The target was the cytotoxic translational repressor of a toxin-antitoxin stability system from Cyanophyceae.

Target sequence: MSIDPPVEVRVSDRFENEVRQLAKRYRRIRIDIQPIINQLEAGELPGDQIPSMNYTLFKVRVRNSGAQKGKSGGYRIIYYLKTETQILLITLYSKSDRVDITADEVKEIITRAEVQFNSSQESPE

Starting antibody Fv, numbered sequentially along each chain: VH: QVQLVQSGAEVKKPGASVKVSCKAFGYTFTKHSIHWVRQAPGQGLEWVGWILEKGGATRYAQKFQGRVTMTRDTSISTAYMELSRLRSDDTAVYYCARSPLRQDSLYLAYWGQGTMVTVSS VL: DIQMTQSPSSVSASVGDRVTIACQASQSIYEFLNWYQQRPGKAPQLLIYKASSLRSGVPSRFSGSGSGTDFTLTINSLQPEDFATYYCQQSRRRPWTFGGGTKLEIK

Modelled complex:
Amino acid sequence: MSIDPPVEVRVSDRFENEVRQLAKRYRRIRIDIQPIINQLEAGELPGDQIPSMNYTLFKVRVRNSGAQKGKSGGYRIIYYLKTETQILLITLYSKSDRVDITADEVKEIITRAEVQFNSSQESPE
Amino acid sequence: QVQLVQSGAEVKKPGASVKVSCKAFGYTFTKHSIHWVRQAPGQGLEWVGWILEKGGATRYAQKFQGRVTMTRDTSISTAYMELSRLRSDDTAVYYCARSPLRQDSLYLAYWGQGTMVTVSS
Amino acid sequence: DIQMTQSPSSVSASVGDRVTIACQASQSIYEFLNWYQQRPGKAPQLLIYKASSLRSGVPSRFSGSGSGTDFTLTINSLQPEDFATYYCQQSRRRPWTFGGGTKLEIK
């Protein structure tokens, strides 16, 4: 039985790859990110908006429950608000692996994903 | 031309229920959400909740939780709001409204004409 | 819930005047602030979205500014048809909430 959430959350290829790679070190990553996905599907916008000229982007901090030694800074998820009912997860990274992601990287990910998700664009209202 | 057309005015007694309809024209109904907003006489605007046209998932403002039910019938492009156990302070004009289908569409671009619901003894 | 405080609650002005209306959010809503105009007996109509983006068909004498918690709607060179009630509204978090309104009256 399928459940249709209020907001459609899709993932970029990069996000999927990053989850798979991090899962090799952090087995609980899918459990740790699920609360954020639930919030987004419910129509909430967790985290802080990132400045961008062309896109409405947010960065949200996620606890890494599997990182006990070395006290990781957790994960960061960057997501794109496409419409009221459509969200795209852009990228996920561990703060232990990198400090931040560049605006150019985010733009590239969105551009590739938009080709895939741009199935119907209606006239401006 | 996007248009939302609502059912006519209703007069109800306290304790009754009312069901307001909002028929959509000029767009693909299953790609948006319908919001309900009410306005008591001489008062401001109050968000009641929203319903996703596809799938029918809902969220209600806490004030209305347990008394409001939002539904839709995609075959006739119509959304419904039912409010039960009516009180006199539920007297208001009830609007349906829709966001546009475009980037950053967190605003209400299209509004129905409103449905006056009067609750009196 | 995010409270939206509008001021003033009413303003009297003459045709040709410049009018400003303020809106303050109880917490940061970034740029997720919309402005609506409501003429008596009519449904609200969207004027401005994302704090400063003018809806197509809205006269250029309307403008919006602000981000975070403090926002302003400005009407330059007030016209007779601008006498209405104006509402701000945040869409950062559900429930979406409106300011109390500002009634603009002719002097």

All structures and binding outcomes described here were predictions, with no experimental measurements behind them.

The first variant had valine in place of heavy Ser105, in CDR-H3, and predicted binding was reduced. The serine had made a hydrogen bond to the backbone of target Glu84, whereas the valine variant could not be placed reliably on the target. A bulkier, β-branched side chain may have fitted this part of the loop poorly.

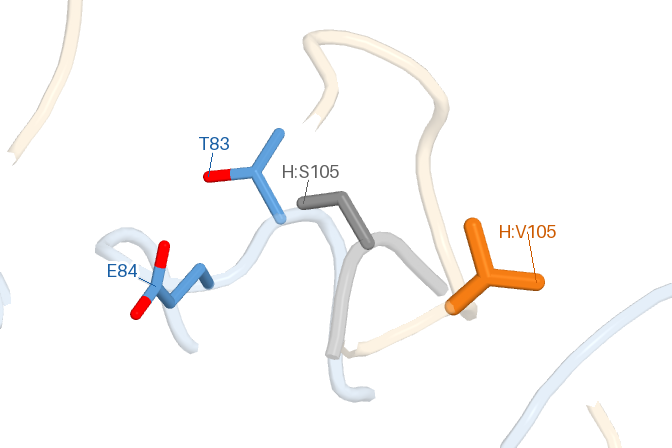
Valine (orange) in place of heavy Ser105 (gray), with target Thr83 and Glu84 in blue. The close-ups each come from a single predicted structure, whose polar contacts are dashed; the text follows the consensus of the predictions, so the two can differ.

With glycine in place of heavy Ser105, computed binding went up. Glycine gave up the serine's hydrogen bond and only grazed target Glu84, so that bond was evidently dispensable. Together with the valine result, this suggested that the loop needed room or backbone freedom here, both of which glycine offers by having no side chain. This variant became the parent sequence.

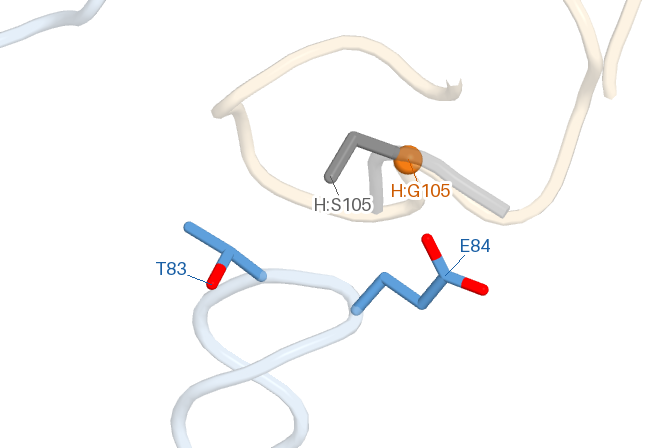
Glycine in place of heavy Ser105, beside target Thr83 and Glu84.

Asparagine in place of heavy Gln103, also in CDR-H3, was predicted to diminish binding. The glutamine had hydrogen-bonded to the backbone of target Asn54 and Thr56, rested against target Tyr80 and paired its own backbone with that of target Lys82. Asparagine made only glancing contact with target Tyr80, Leu81 and Lys82. It carries the same amide on a chain one methylene shorter, so lost reach was a plausible cause.

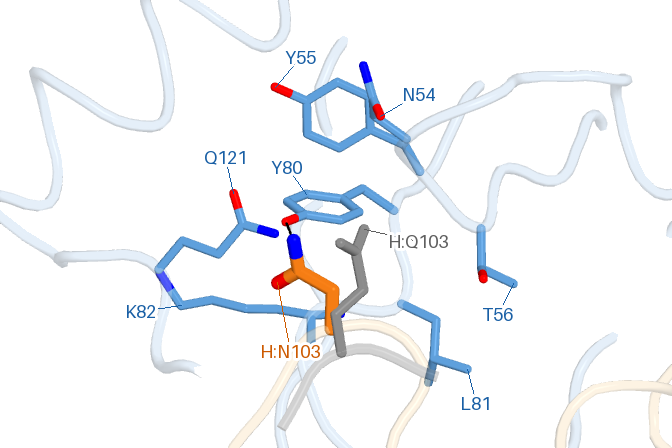
Asparagine in place of heavy Gln103, among target Asn54, Thr56, Tyr80, Leu81 and Lys82.

In CDR-H2, tyrosine in place of heavy Gly55 left predicted binding essentially unchanged. Where glycine had brushed target Ser2 and Asp4, the tyrosine lay against Asp4, and heavy Arg59 gained a hydrogen bond to the backbone of target Ala42. The added contacts brought no clear benefit, and the parent sequence kept its glycine.

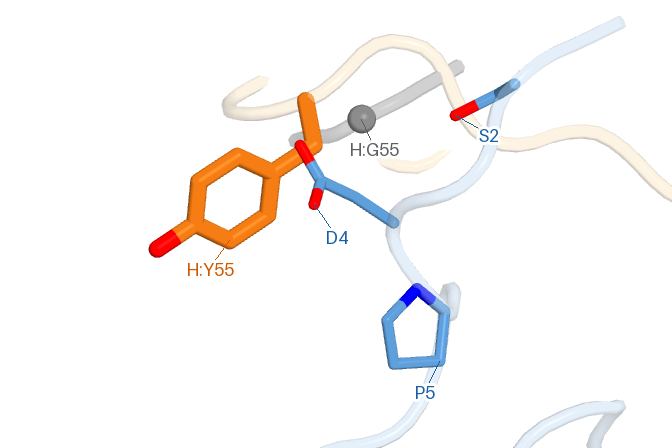
Tyrosine in place of heavy Gly55, near target Ser2, Asp4 and Pro5.

Valine was put in place of heavy Leu52, in the same loop, and the modelled interface improved. Both side chains packed against target Pro6 and Thr85, so the differences lay with their neighbours. Heavy Trp50 now reached target Thr85, and heavy Glu53 both leaned on that threonine and hydrogen-bonded to it, although heavy Ser33 lost its bond to target Glu84. The smaller valine may have let the loop settle closer while preserving the hydrophobic contact. It joined heavy Gly105 in the parent sequence.

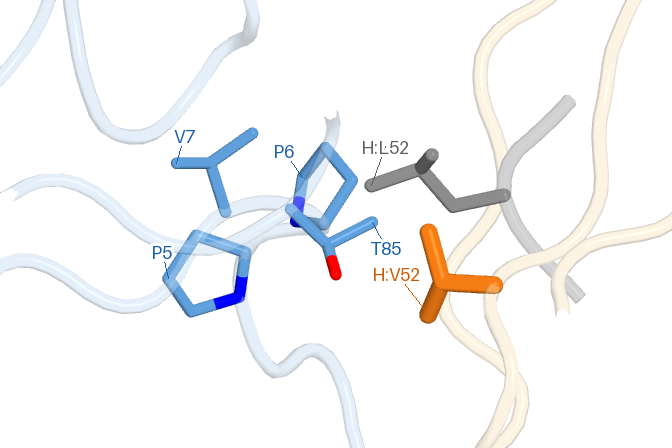
Valine in place of heavy Leu52, with target Pro5, Pro6, Val7 and Thr85.

Tryptophan in place of light Phe32, in CDR-L1, was about level with the parent sequence by the score. Phenylalanine had covered target Gln49, Thr56 and Phe58. The larger indole kept those contacts, extended to target Leu81 and hydrogen-bonded to target Gln49. Changes elsewhere were mixed: heavy Ser33 regained its bond to target Glu84, heavy Gln103 lost one to target Tyr80, and heavy Lys54 formed a salt bridge with target Glu8 while approaching the like charge of target Arg10. The patch seemed to accept either aromatic ring, and phenylalanine was retained.

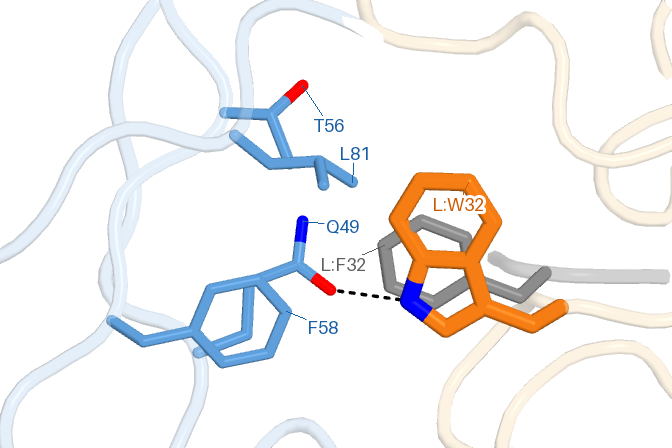
Tryptophan in place of light Phe32, against target Gln49, Thr56, Phe58 and Leu81.

Glutamate in place of heavy Arg98 reversed a charge at the base of CDR-H3, and computed binding hardly moved. The arginine's salt bridge with target Glu122 disappeared, and glutamate found no lasting partner. Meanwhile target Glu84 gained a hydrogen bond from heavy Trp50 and contact with light Trp96, while heavy Gln103 stopped packing against target Lys82. Either these changes balanced out or the salt bridge, near the target's C-terminus, had contributed little. The substitution was not kept.

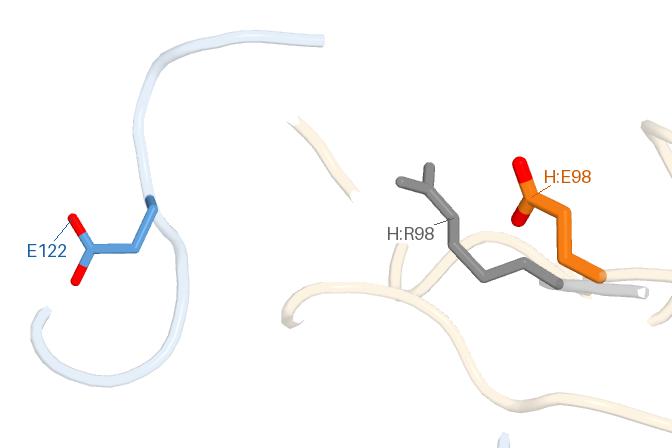
Glutamate in place of heavy Arg98, shown with target Glu122.

A variant with isoleucine in place of light Ser56, in CDR-L2, showed no real change in predicted binding. Serine had only skimmed target Glu125, and isoleucine made no consistent contact. At this fringe of the interface, a hydrophobic side chain apparently had nothing to bury itself against, and serine stayed.

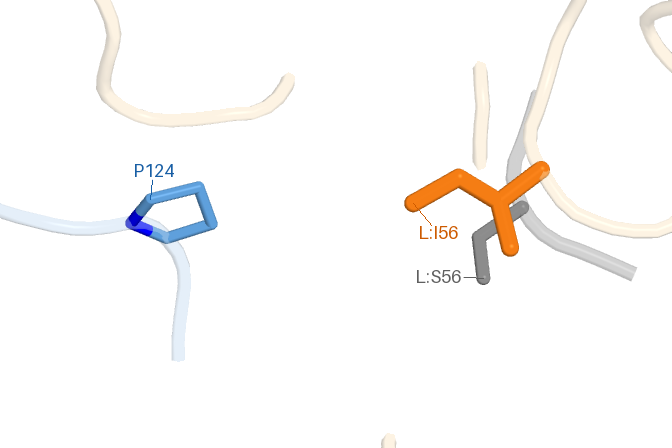
Isoleucine in place of light Ser56, shown with target Pro124.

When phenylalanine stood in place of heavy His35, in CDR-H1, the modelled interface deteriorated sharply. Histidine had hydrogen-bonded to target Glu84, and the variant yielded no dependable bound arrangement. A phenyl ring cannot donate such a bond and is also larger. The likely cost was a carboxylate deprived of a polar partner, perhaps with some crowding as well.

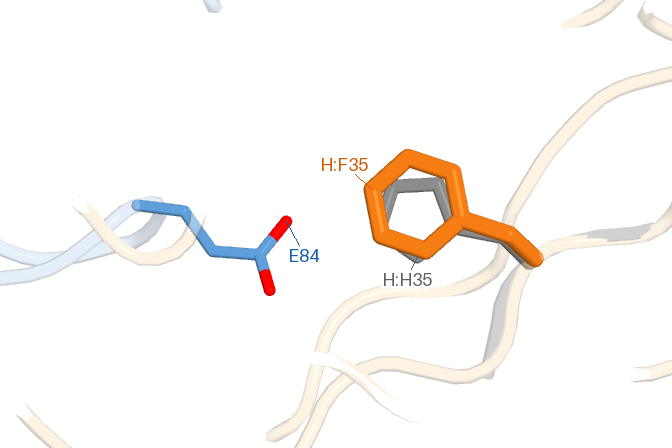
Phenylalanine in place of heavy His35, overlaid on the parent's pose beside target Glu84.

Lysine in place of heavy Gln103 left computed binding about where it had been. In the current parent sequence, glutamine hydrogen-bonded to target Tyr80 and to the backbone of target Asn54 and Lys82, and it lay against Tyr80 and Lys82. Lysine only lightly touched target Lys82, Thr83 and Glu122, so the contacts did not explain why it was tolerated when asparagine was not. Side-chain length may have mattered more than any particular bond. Glutamine was retained.

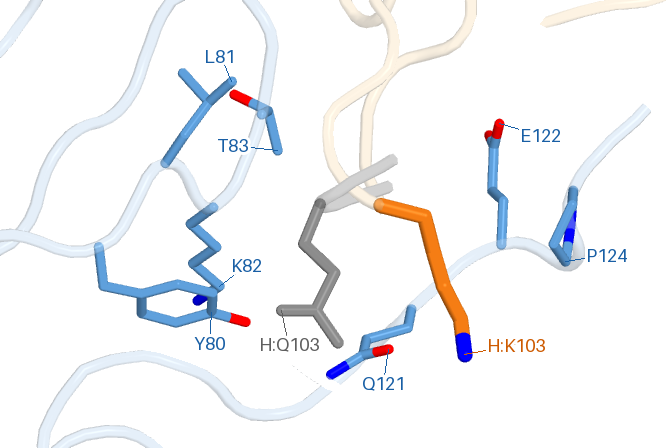
Lysine in place of heavy Gln103, among target Tyr80, Lys82, Thr83 and Glu122.

One position earlier in CDR-H3, glutamate in place of heavy Arg102 made little difference to predicted binding. Arginine had hydrogen-bonded to the backbone of target Glu122 and rested on target Ser123, whereas glutamate merely brushed target Lys82. The backbone bond to that lysine passed from heavy Gln103 to heavy Asp104, which also met target Leu81, and heavy Ser33 regained its bond to target Glu84. The antibody seemed to trade one set of contacts for a comparable one, and the parent sequence stood.

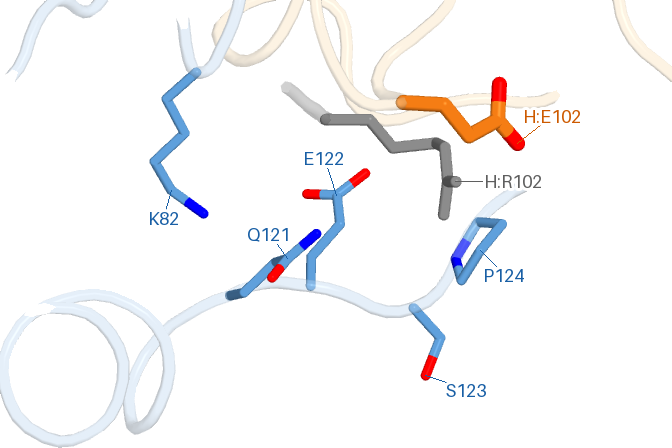
Glutamate in place of heavy Arg102, with target Lys82, Glu122 and Ser123.

Tryptophan in place of heavy Tyr107, further along CDR-H3, was neither superior nor inferior by the score. Tyrosine had lain against target Pro124, while tryptophan just reached target Glu125. Heavy Asp104 gained packing with target Thr56 and Leu81 and a backbone bond to target Lys82, as heavy Gln103 lost its packing there. The larger ring offered no evident net advantage and was not carried forward.

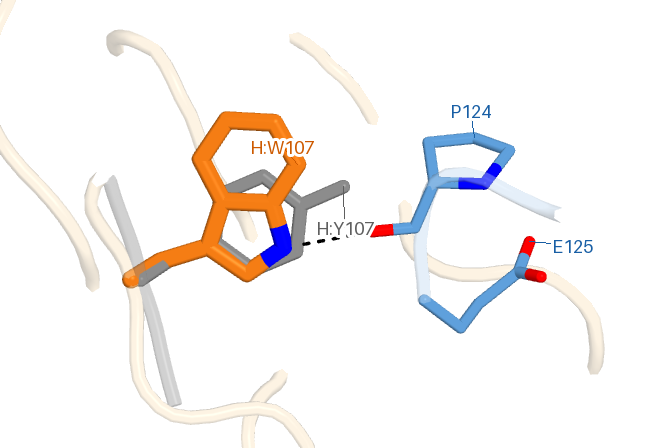
Tryptophan in place of heavy Tyr107, near target Pro124 and Glu125.

With aspartate in place of light Phe32, computed binding went down steeply. The ring that had covered target Gln49, Thr56 and Phe58 was gone, and no credible pose emerged for the variant. Since tryptophan had been tolerated, this patch appeared to need a broad, largely nonpolar face. Aspartate is too short to provide one, and its charge is costly to remove from water.

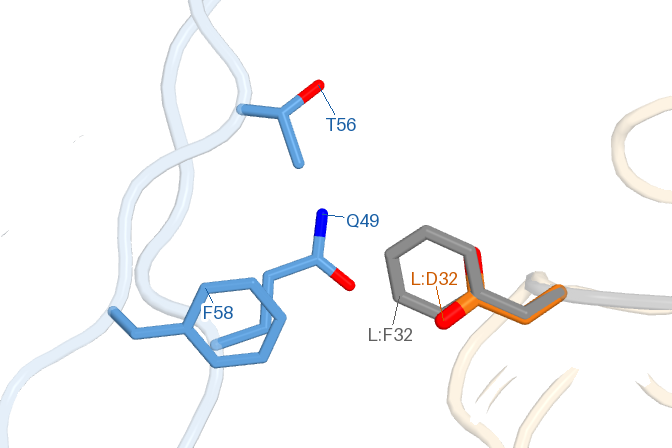
Aspartate in place of light Phe32, overlaid on the parent's pose with target Gln49, Thr56 and Phe58.

Serine was tried in place of heavy Arg102, and predicted binding was effectively unchanged. The arginine's contacts with target Glu122 and Ser123 were lost without replacement, as was a salt bridge between heavy Arg59 and target Glu44. Positive, negative and small neutral side chains had now fared alike at heavy position 102, which suggested that its hold on the target's tail mattered little. Arginine remained.

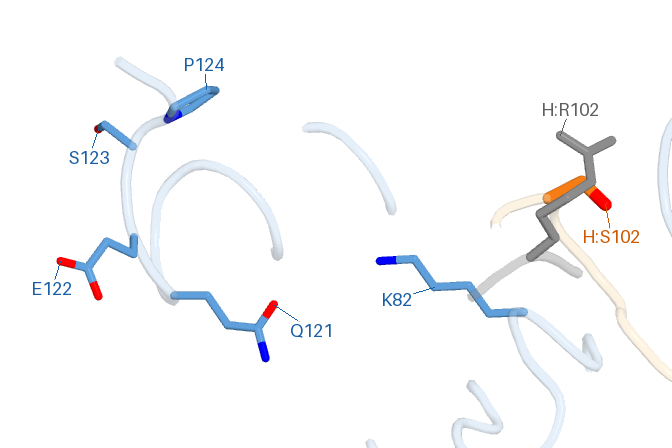
Serine in place of heavy Arg102, with target Lys82, Glu122 and Ser123.

Glycine in place of heavy Pro100, in CDR-H3, was predicted to boost binding. Proline had scarcely met target Glu122 and glycine made no persistent contact, but the antibody shifted on the target. Heavy Asp104 came to rest against target Thr56 and Leu81, and heavy Ser33 recovered its bond to target Glu84. In exchange, heavy Gln103 lost its bonds to target Asn54 and Tyr80, and heavy Arg59 lost its salt bridge with target Glu44. Releasing proline's constraint on the backbone may have let the loop seat itself better. The substitution entered the parent sequence.

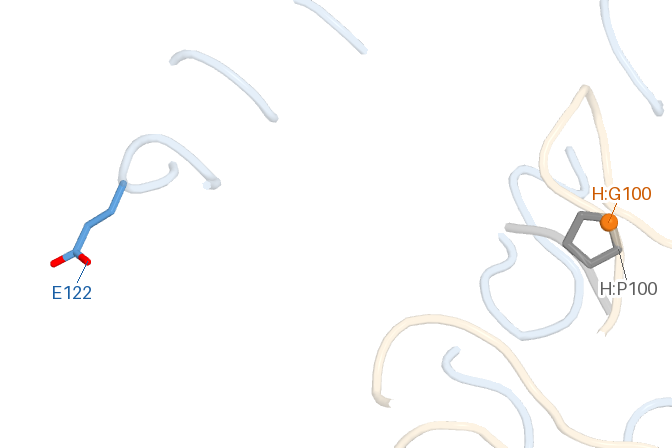
Glycine in place of heavy Pro100, shown with target Glu122.

Tyrosine in place of heavy Arg59, in CDR-H2, greatly reduced predicted binding. Arginine had stretched across target Pro6 and Ala42 and hydrogen-bonded to the alanine's backbone, while tyrosine kept no stable contact. The pose moved, and heavy Asp104 lost its bond to target Thr56, its packing with target Leu81 and its backbone bond to target Glu84. New contacts from heavy His32, heavy Leu101 and light Trp96, to target Glu122, Glu125 and Glu84 respectively, did not compensate. A rigid ring probably could not reproduce the reach of arginine's long, flexible hydrogen-bond donor.

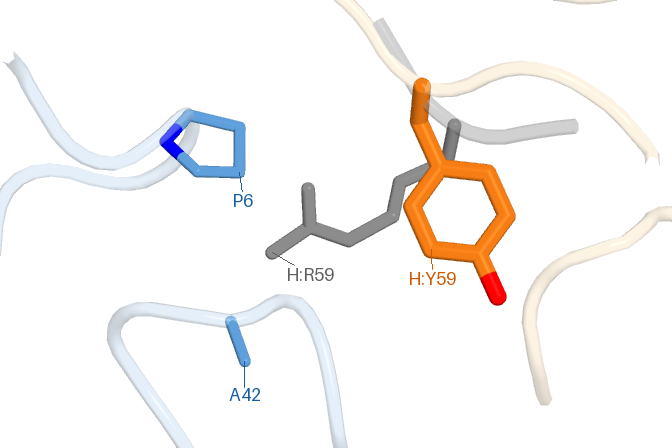
Tyrosine in place of heavy Arg59, with target Pro6 and Ala42.

Isoleucine in place of heavy Val52 was inferior by the score. It still packed against target Pro6 and Thr85, but heavy Glu53 lost both its hydrogen bond and its packing with that threonine. Leucine and isoleucine each have one more carbon than valine, and with both these neighbouring contacts were absent. The extra bulk may have held the loop away from the target, and valine was kept.

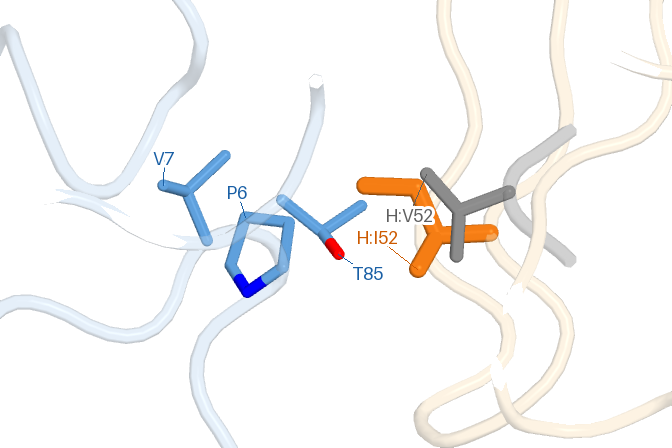
Isoleucine in place of heavy Val52, with target Pro6, Val7 and Thr85.

The best design overall carried three heavy-chain substitutions: valine in place of Leu52, glycine in place of Pro100 and glycine in place of Ser105. Its predicted binding was much improved over the starting antibody's, although the interface was modelled with only moderate confidence.

Final sequence: VH: QVQLVQSGAEVKKPGASVKVSCKAFGYTFTKHSIHWVRQAPGQGLEWVGWIVEKGGATRYAQKFQGRVTMTRDTSISTAYMELSRLRSDDTAVYYCARSGLRQDGLYLAYWGQGTMVTVSS VL: DIQMTQSPSSVSASVGDRVTIACQASQSIYEFLNWYQQRPGKAPQLLIYKASSLRSGVPSRFSGSGSGTDFTLTINSLQPEDFATYYCQQSRRRPWTFGGGTKLEIK

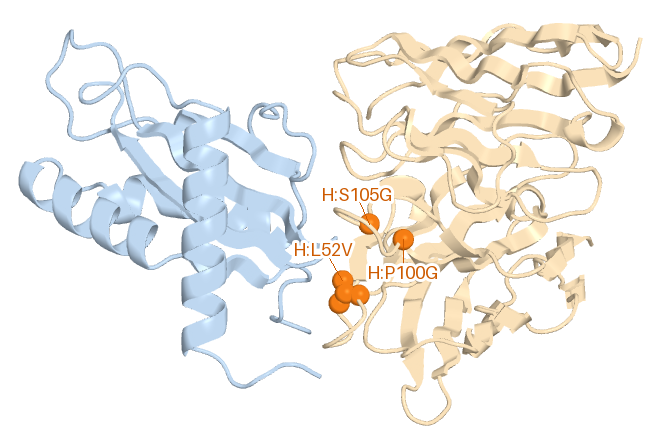
The whole final complex, with the target in pale blue, the antibody in pale orange and the side chains that differ from the start as orange spheres.

The predictions favored a binder that surrounded target Glu84 with polar partners: hydrogen bonds from heavy Ser33, His35 and Ser99, and a salt bridge from light Arg94. Of these only His35 was varied, and phenylalanine there was very costly. They also favored an aromatic ring at light position 32, over target Gln49, Thr56 and Phe58, and arginine at heavy position 59, reaching target Pro6 and the backbone of Ala42. Heavy Asp104 and Leu106 against target Leu81, and light Tyr30, Glu31 and Arg92 along the target loop from Leu45 to Gln49, added further modelled contacts but were never substituted.

The predicted gains came from smaller residues: a compact valine at heavy position 52, against target Pro6 and Thr85, and glycines at heavy positions 100 and 105, which probably gave CDR-H3 room to adjust. Contacts with the target's C-terminal tail seemed largely expendable. The choices to avoid, by these predictions, were a nonpolar ring at heavy position 35, a short acid at light position 32, tyrosine at heavy position 59, extra bulk at heavy positions 52 and 105, and the shorter amide at heavy position 103.